Mutating a minibinder against the methyltransferase RsmD

The target is the bacterial 16S rRNA (guanine(966)-N(2))-methyltransferase RsmD.

Target sequence: MRITGGQLCGRRVEVPDGVIRPAMDRMRESVFAILGDLTGKSFLDIFSGSGIIALEAASRGANPVDAVEMDPLKRKTLIKNVSISPVKINCHFMSAELFVKRAKKPFDYIFCDPPFPYRFKQQLAASISQSKLVIDGSVVLLHRPREDQFPTTLEQLHLIDRREYGRSIVDFYRFEQ

Starting binder sequence: SPKKEALEYLEKNKAEKHKEKIEILKTLPVTKENYKKSTEAMVPIEEDLSKEGKGDLVEYLLN

Modelled complex:
Amino acid sequence: MRITGGQLCGRRVEVPDGVIRPAMDRMRESVFAILGDLTGKSFLDIFSGSGIIALEAASRGANPVDAVEMDPLKRKTLIKNVSISPVKINCHFMSAELFVKRAKKPFDYIFCDPPFPYRFKQQLAASISQSKLVIDGSVVLLHRPREDQFPTTLEQLHLIDRREYGRSIVDFYRFEQ
Amino acid sequence: SPKKEALEYLEKNKAEKHKEKIEILKTLPVTKENYKKSTEAMVPIEEDLSKEGKGDLVEYLLN
């Protein structure tokens, strides 16, 4: 995988376990083109995996940047990959559920890329909406299979954009107080 | 199964502190309908396990 823009454009990151997900570079390039310059913005990467989403954000000026990953098999790869960032990426090795429950500060952007078999995507988005992770104008991005059905409104999250990348979708929800 | 093994570990090693929460997780499968109750029980257990480097055991409880 390669970072698609910003200060780290073209830098390679290690792919955990050698699984290649088609169209990931196109999805990341498109998503971050929509978000634009992230200078002065906070960014949270939930289900970070390799850390590539957190790196894309940091590469485009986001600070602080936080990454959440539960899987201990991904920990070394995540730490190694994010070390190339010009700003410190704060890694949290815990479940998404624990991180959301412990949240003390909001983020401007929250990216959620759960494994496609993860069954509780809407419930997790609802708990994010009820947490201190969001303030008025926060944007929650959810990457999902197109077969998963998501509403245009989920509590205080309102769909503002939906982009298709092959068989997957990224939903952009704005939190409104 | 990995979920059964995780629950057995919790019963043997964490029952004194988390007895009621472990019973919730044993008796209620994690579903869309009980997600909130199940994760509220799971969170304090995960915090305790993380002190020992075993926080990832709760992943099996979500499956």
């Amino acid at each position: 995988m390669r970072i698609t823009g910003g200060q780290l454009c073209g830098r390679r990151v290690e792919v955990p376990d050698g699984v290649i997900r088609p169209a990931m570079d196109r999805m990341r390039e498109s998503v971050f083109a929509i978000l634009g310059d992230l200078t002065g913005k906070s960014f949270l990467d939930i289900f970070s995996g390799s850390g590539i989403i957190a790196l894309e954000a940091a590469s485009r000026g986001a600070n602080p940047v936080d990454a959440v990953e539960m899987d201990p098999l991904k920990r070394k790869t995540l730490i190694k990959n994010v070390s190339i960032s010009p700003v410190k990426i704060n890694c949290h090795f815990m479940s998404a559920e624990l991180f959301v429950k412990r949240a003390k500060k909001p983020f401007d952007y929250i990216f959620c890329d759960p494994p496609f078999p993860y069954r509780f995507k809407q419930q997790l988005a609802a708990s994010i909406s009820q947490s201190k992770l969001v303030i008025d104008g926060s944007v929650v991005l959810l990457h999902r299979p197109r077969e998963d059905q998501f509403p245009t409104t989920l509590e205080q999250l309102h769909l503002i954009d939906r982009r298709e990348y092959g068989r997957s979708i990224v939903d952009f929800y704005r939190f409104e107080q | 199964s990995p979920k059964k093994e995780a629950l057995e570990y919790l019963e043997k090693n964490k029952a004194e502190k988390h007895k009621e929460k472990i019973e919730i997780l044993k008796t209620l499968p994690v579903t869309k309908e009980n997600y909130k109750k199940s994760t509220e029980a799971m969170v304090p257990i995960e915090e305790d396990l993380s002190k020992e480097g075993k926080g990832d055991l709760v992943e099996y409880l979500l499956n």

All structures and changes in binding described here are computed predictions, not laboratory measurements.

1. T39→A lowers predicted affinity relative to the starting design, which remains the current lead. The mutation removes a hydroxyl and a methyl group from the binder's second helix. Neither version can be placed reliably on the target, so no particular contact accounts for the loss.

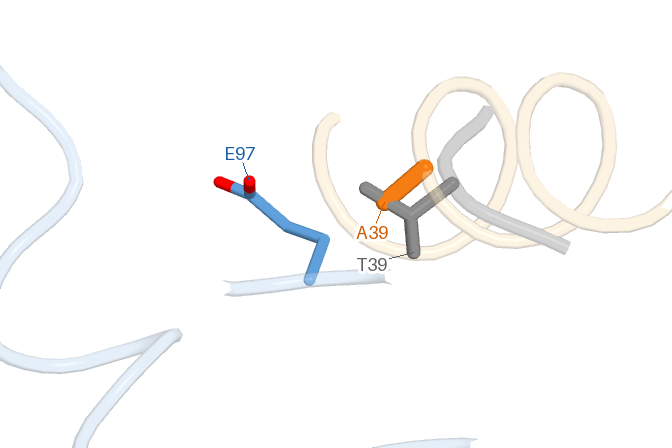
T39→A near target E97, with the old side chain in gray, the new one in orange and target residues in blue. These views use one predicted model apiece and draw its polar contacts as dashes; the text counts only contacts that most of the models share.

2. L62→G is predicted to be damaging. Glycine strips a hydrophobic side chain from the binder's C-terminal loop and frees the backbone. Either effect could matter, but the binding geometry is uncertain before and after.

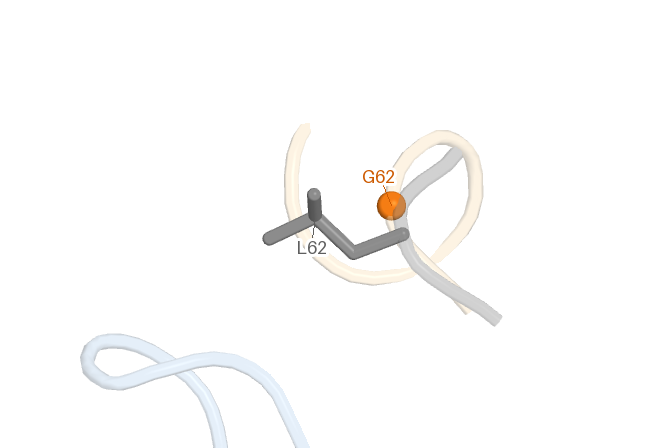
L62→G, with the old binder laid onto the new pose and no target residue close enough to draw.

3. With E47→P + G55→S, predicted affinity falls. Proline may disrupt the binder's second helix, while serine restricts the backbone in its third. There is no dependable model of the complex, and the two effects cannot be separated.

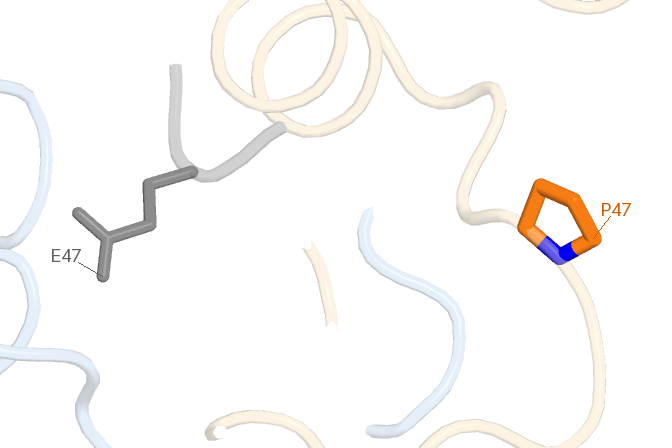
E47→P, with the old binder laid onto the new pose and no target residue within drawing range.

4. E47→R also decreases predicted affinity. Arginine suits a helix but reverses the charge, so this position may prefer an acid. The binder's placement is still too uncertain to identify a partner.

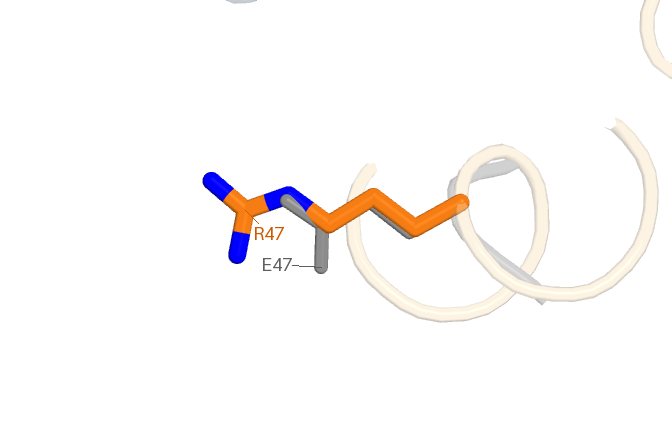
E47→R, with the old binder superposed on the new pose and no target residue near enough to show.

5. E59→P is predicted to be tolerated, with essentially no change, and is not carried forward. It removes a negative charge and puts a proline in the binder's third helix. Without a settled binding geometry, this says little about what the position needs.

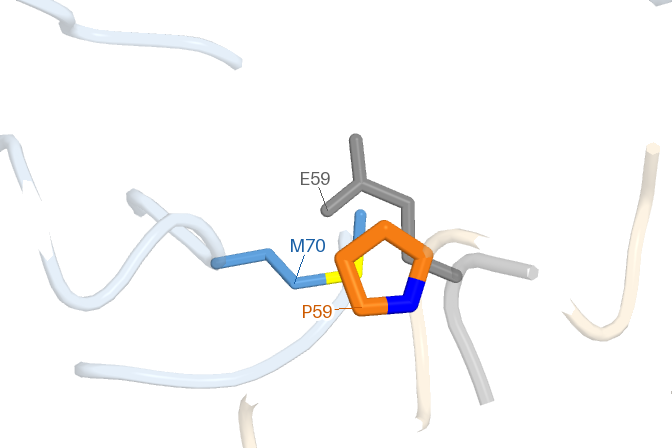
E59→P beside target M70.

6. Predicted affinity falls with V58→K. A small hydrophobic side chain in the third helix becomes long and charged, which might disturb the binder's own packing. Neither model gives trustworthy contacts with the target.

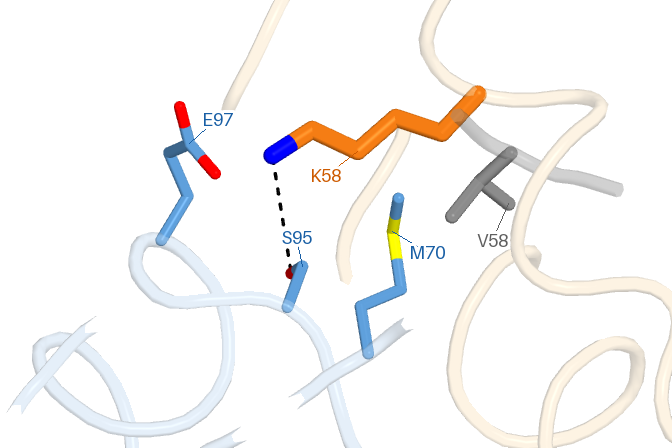
V58→K with target M70, S95 and E97.

7. Y35→F is predicted to be tolerated, leaving affinity about level, and the current lead keeps its tyrosine. This second-helix mutation retains the aromatic ring and deletes only the hydroxyl. With both poses uncertain, it is a weak test of that hydroxyl's value.

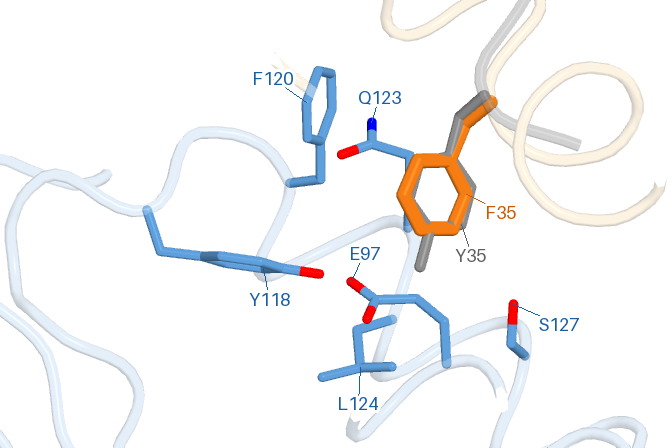
Y35→F among target E97, Y118, F120, Q123, L124 and S127.

8. M42→N is predicted to be damaging, so the starting design is still the current lead. Asparagine is shorter, more polar and less suited to the second helix than methionine. Lost packing or helix stability is plausible, though no reliable contacts confirm it.

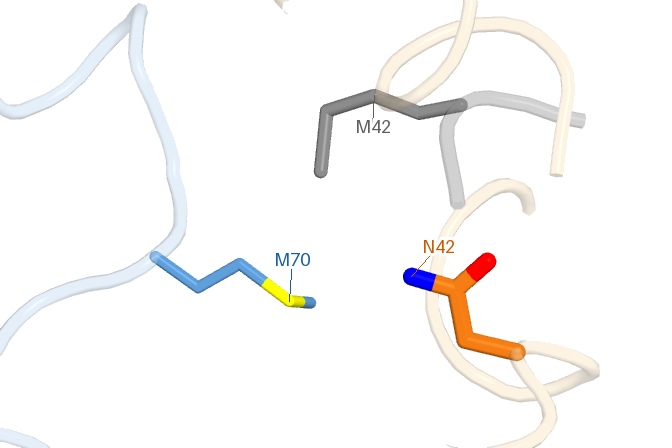
M42→N near target M70, with the old binder laid onto the new pose.

9. P44→D raises predicted affinity, and the variant becomes the current lead. The binder now takes up a well-defined position, in which D44 on its second helix forms a salt bridge with target K101. The gain may come from this charge pairing, from relieving the helix of a proline, or from both.

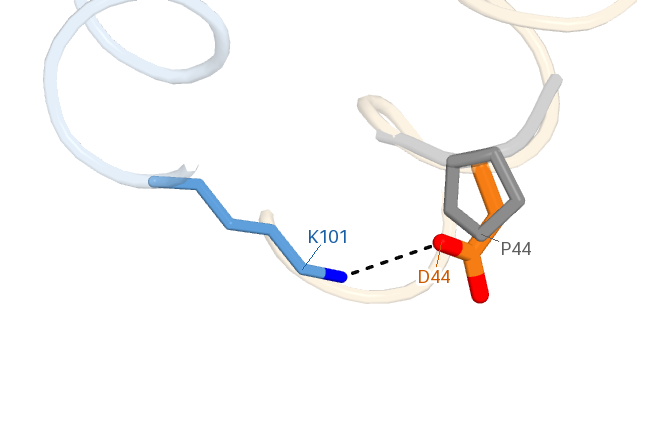
P44→D next to target K101.

10. With E46→L, predicted affinity falls sharply. In the current lead, E46 on the second helix hydrogen-bonds to both the side chain and the backbone of target S95, and lies against S95 and L98. Leucine can make neither bond, and the model no longer places the binder with confidence. The glutamate therefore appears to be a polar anchor that hydrophobic contact cannot replace.

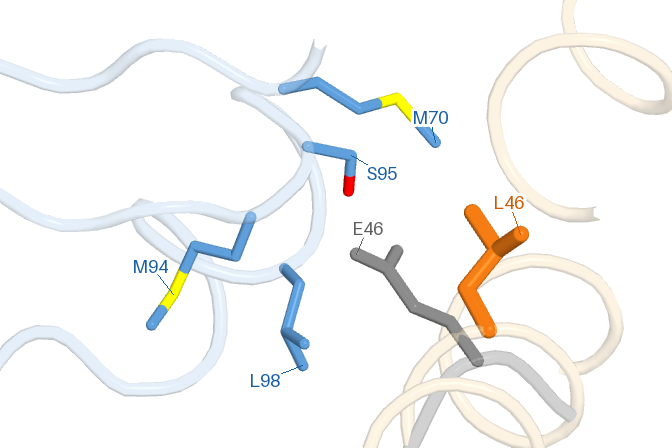
E46→L with target M70, M94, S95 and L98, the variant laid onto the earlier design's pose.

11. N63→F is predicted to be advantageous and is carried forward. The binder's terminal asparagine only grazes target R119, whereas phenylalanine rests against P115, P117 and Y118. Proline and tyrosine rings offer nonpolar surfaces that suit an aromatic partner, which probably explains the gain. Elsewhere, binder K32 meets target F120, binder Y35 meets target E97, and binder L62 meets target M70 while losing its backbone hydrogen bond to R119.

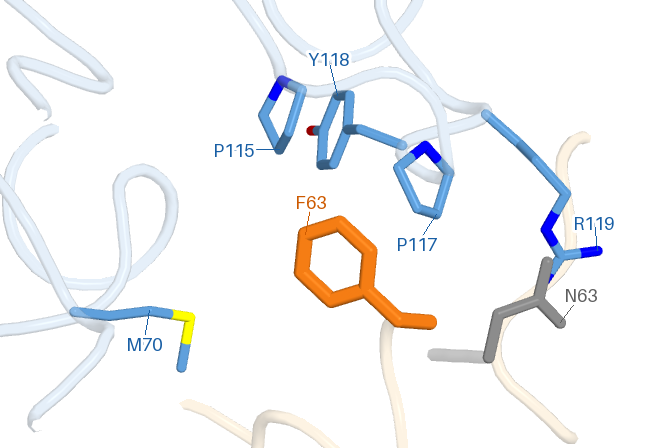
N63→F with target M70, P115, P117, Y118 and R119.

12. Predicted affinity increases with S38→F, giving a new current lead. Neither side chain at this second-helix position makes persistent contact with the target, so the effect seems indirect, perhaps through packing within the binder. The backbone of binder V30 gains a hydrogen bond to target R119, and binder L62 shifts from target M70 to F120.

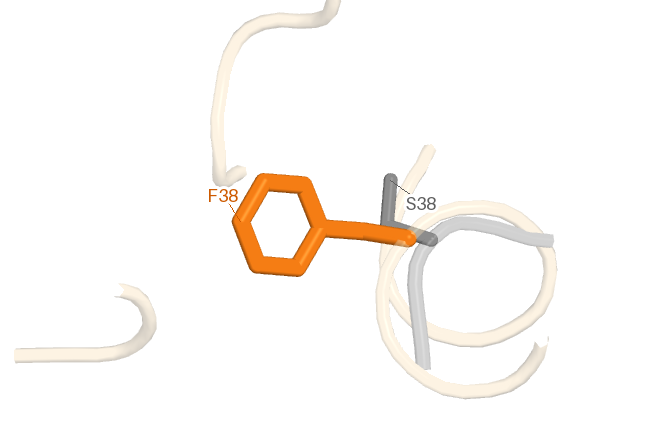
S38→F, with no target residue close enough to draw.

13. E46→L, now made in the lead carrying F38 and F63, again causes a large drop in predicted affinity. The hydrogen bonds to target S95 and the contact with L98 give way to an uncertain pose. The added aromatic residues evidently cannot make up for this glutamate.

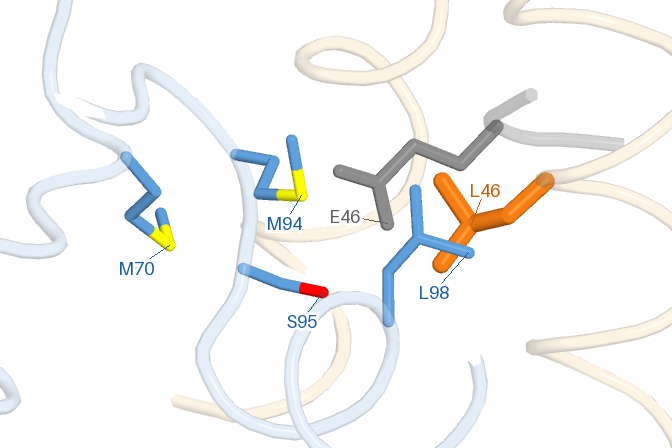
E46→L with target M70, M94, S95 and L98.

14. T31→A + D56→E is predicted to be severely damaging. In a binder loop, T31 brushes target F120, and alanine brushes both R119 and F120. On the third helix, either acid at position 56 rests against target P72. Binder E47 even gains contact with target L98 and a salt bridge to K101. These contacts do not explain the loss, and neither mutation can be blamed individually.

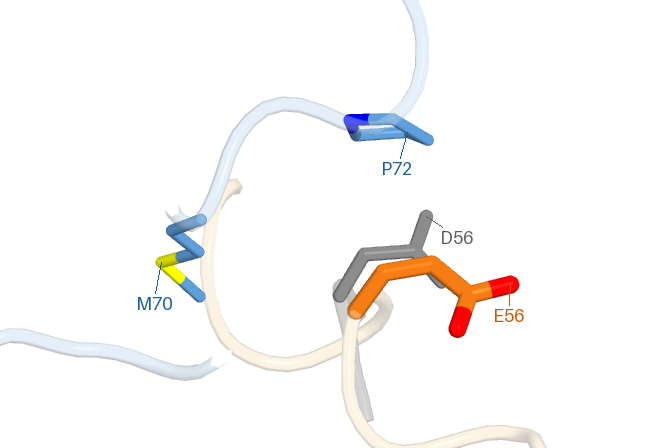
D56→E beside target M70 and P72.

15. V30→A decreases predicted affinity. This binder loop residue keeps its backbone hydrogen bond to target R119, but alanine no longer reaches the ring of F120. Losing that hydrophobic contact is the likely cost, and a new contact between binder E47 and target L98 does not offset it.

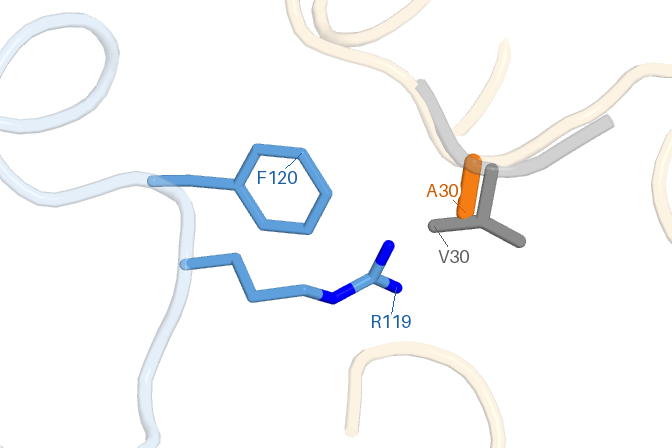
V30→A with target R119 and F120.

16. With E59→K + F63→W, predicted affinity rises, and both mutations enter the current lead. E59 on the binder's third helix places a negative charge near target D71. Lysine turns that likely repulsion into a salt bridge and preserves the contact with target M70. At the terminus, tryptophan lies against target P115 and Y118 but gives up P117. The charge reversal is the more obvious explanation, although neither mutation is tested alone.

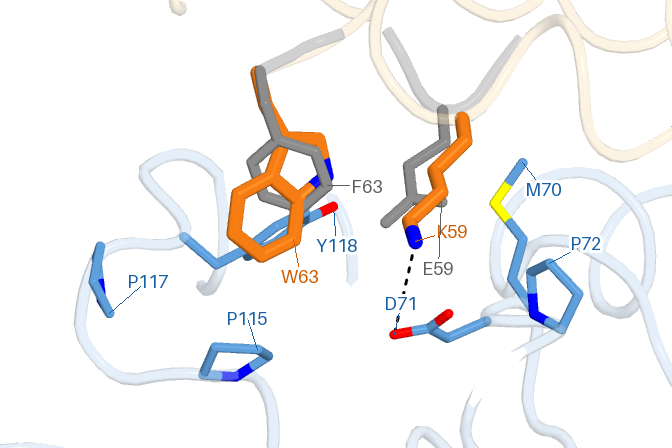
E59→K + F63→W with target M70, D71, P72, P115, P117 and Y118.

17. V43→N + W63→F lowers predicted affinity steeply. V43 on the second helix nestles against target E97, L98 and K101. Asparagine keeps these neighbors and adds a hydrogen bond to the L98 backbone, while F63, like tryptophan, meets target P115 and Y118. Binder L62 gains contact with target E97, but binder K32 leaves target F120 and binder Y35 loses its hydrogen bond to E97. Burying a polar amide may cost more than its new bond returns, though the reversion at position 63 could also contribute.

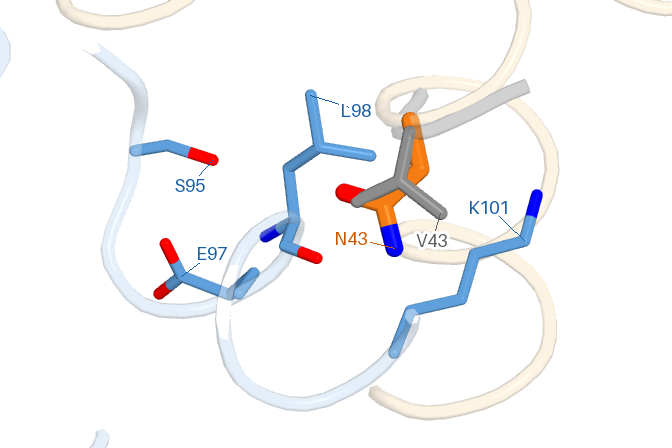
V43→N with target S95, E97, L98 and K101.

18. K14→H + V43→N is predicted to be strongly damaging. Position 14, in the binder's first helix, has no lasting target contact with either side chain. N43 again sits against target E97, L98 and K101, this time without the hydrogen bond, and binder L62 again picks up E97. V43→N is never tested alone, but its presence in both of these large losses suggests that the site needs a nonpolar side chain.

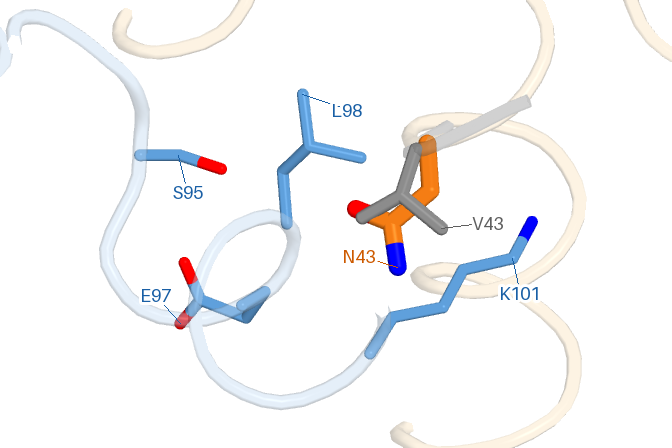
V43→N among target S95, E97, L98 and K101.

The best design is the lead from trial 16, which differs from the start by S38→F + P44→D + E59→K + N63→W. Its predicted affinity is far higher, and its interface is modelled with confidence.

Final binder sequence: SPKKEALEYLEKNKAEKHKEKIEILKTLPVTKENYKKFTEAMVDIEEDLSKEGKGDLVKYLLW

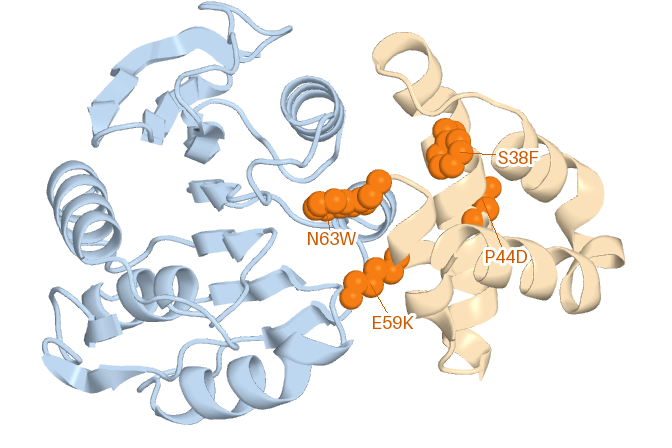
The final complex, with the target in pale blue, the binder in pale orange and side chains that differ from the start as orange spheres.

Against target residues S95 to R102, the predictions favor a helix that combines acidic and nonpolar side chains. The clearest requirement is binder E46, which hydrogen-bonds to target S95. Binder D44 and E47 pair with target K101 and R102, respectively, and V43 provides a compact nonpolar surface against target L98 and its neighbors. Binder T39 and M42 lie against target E97, which also accepts a hydrogen bond from binder Y35.

Along the target loop from P115 to F120, the predictions favor hydrophobic contact. An aromatic residue at binder position 63 covers P115 and Y118, while binder V30, K32, Y35 and L62 gather around F120. Near target M70 and D71, lysine at binder position 59 appears to suit better than an acid. Phenylalanine at binder position 38 is favored even without steady target contact.

The predictions argue against replacing E46 with leucine, shortening V30 or restoring proline at position 44, and probably against asparagine at position 43 and the pair T31→A + D56→E. They also disfavor trimming T39 or L62, making M42 or V58 polar, and reversing the charge of E47, although those results come from a binder whose placement is still uncertain.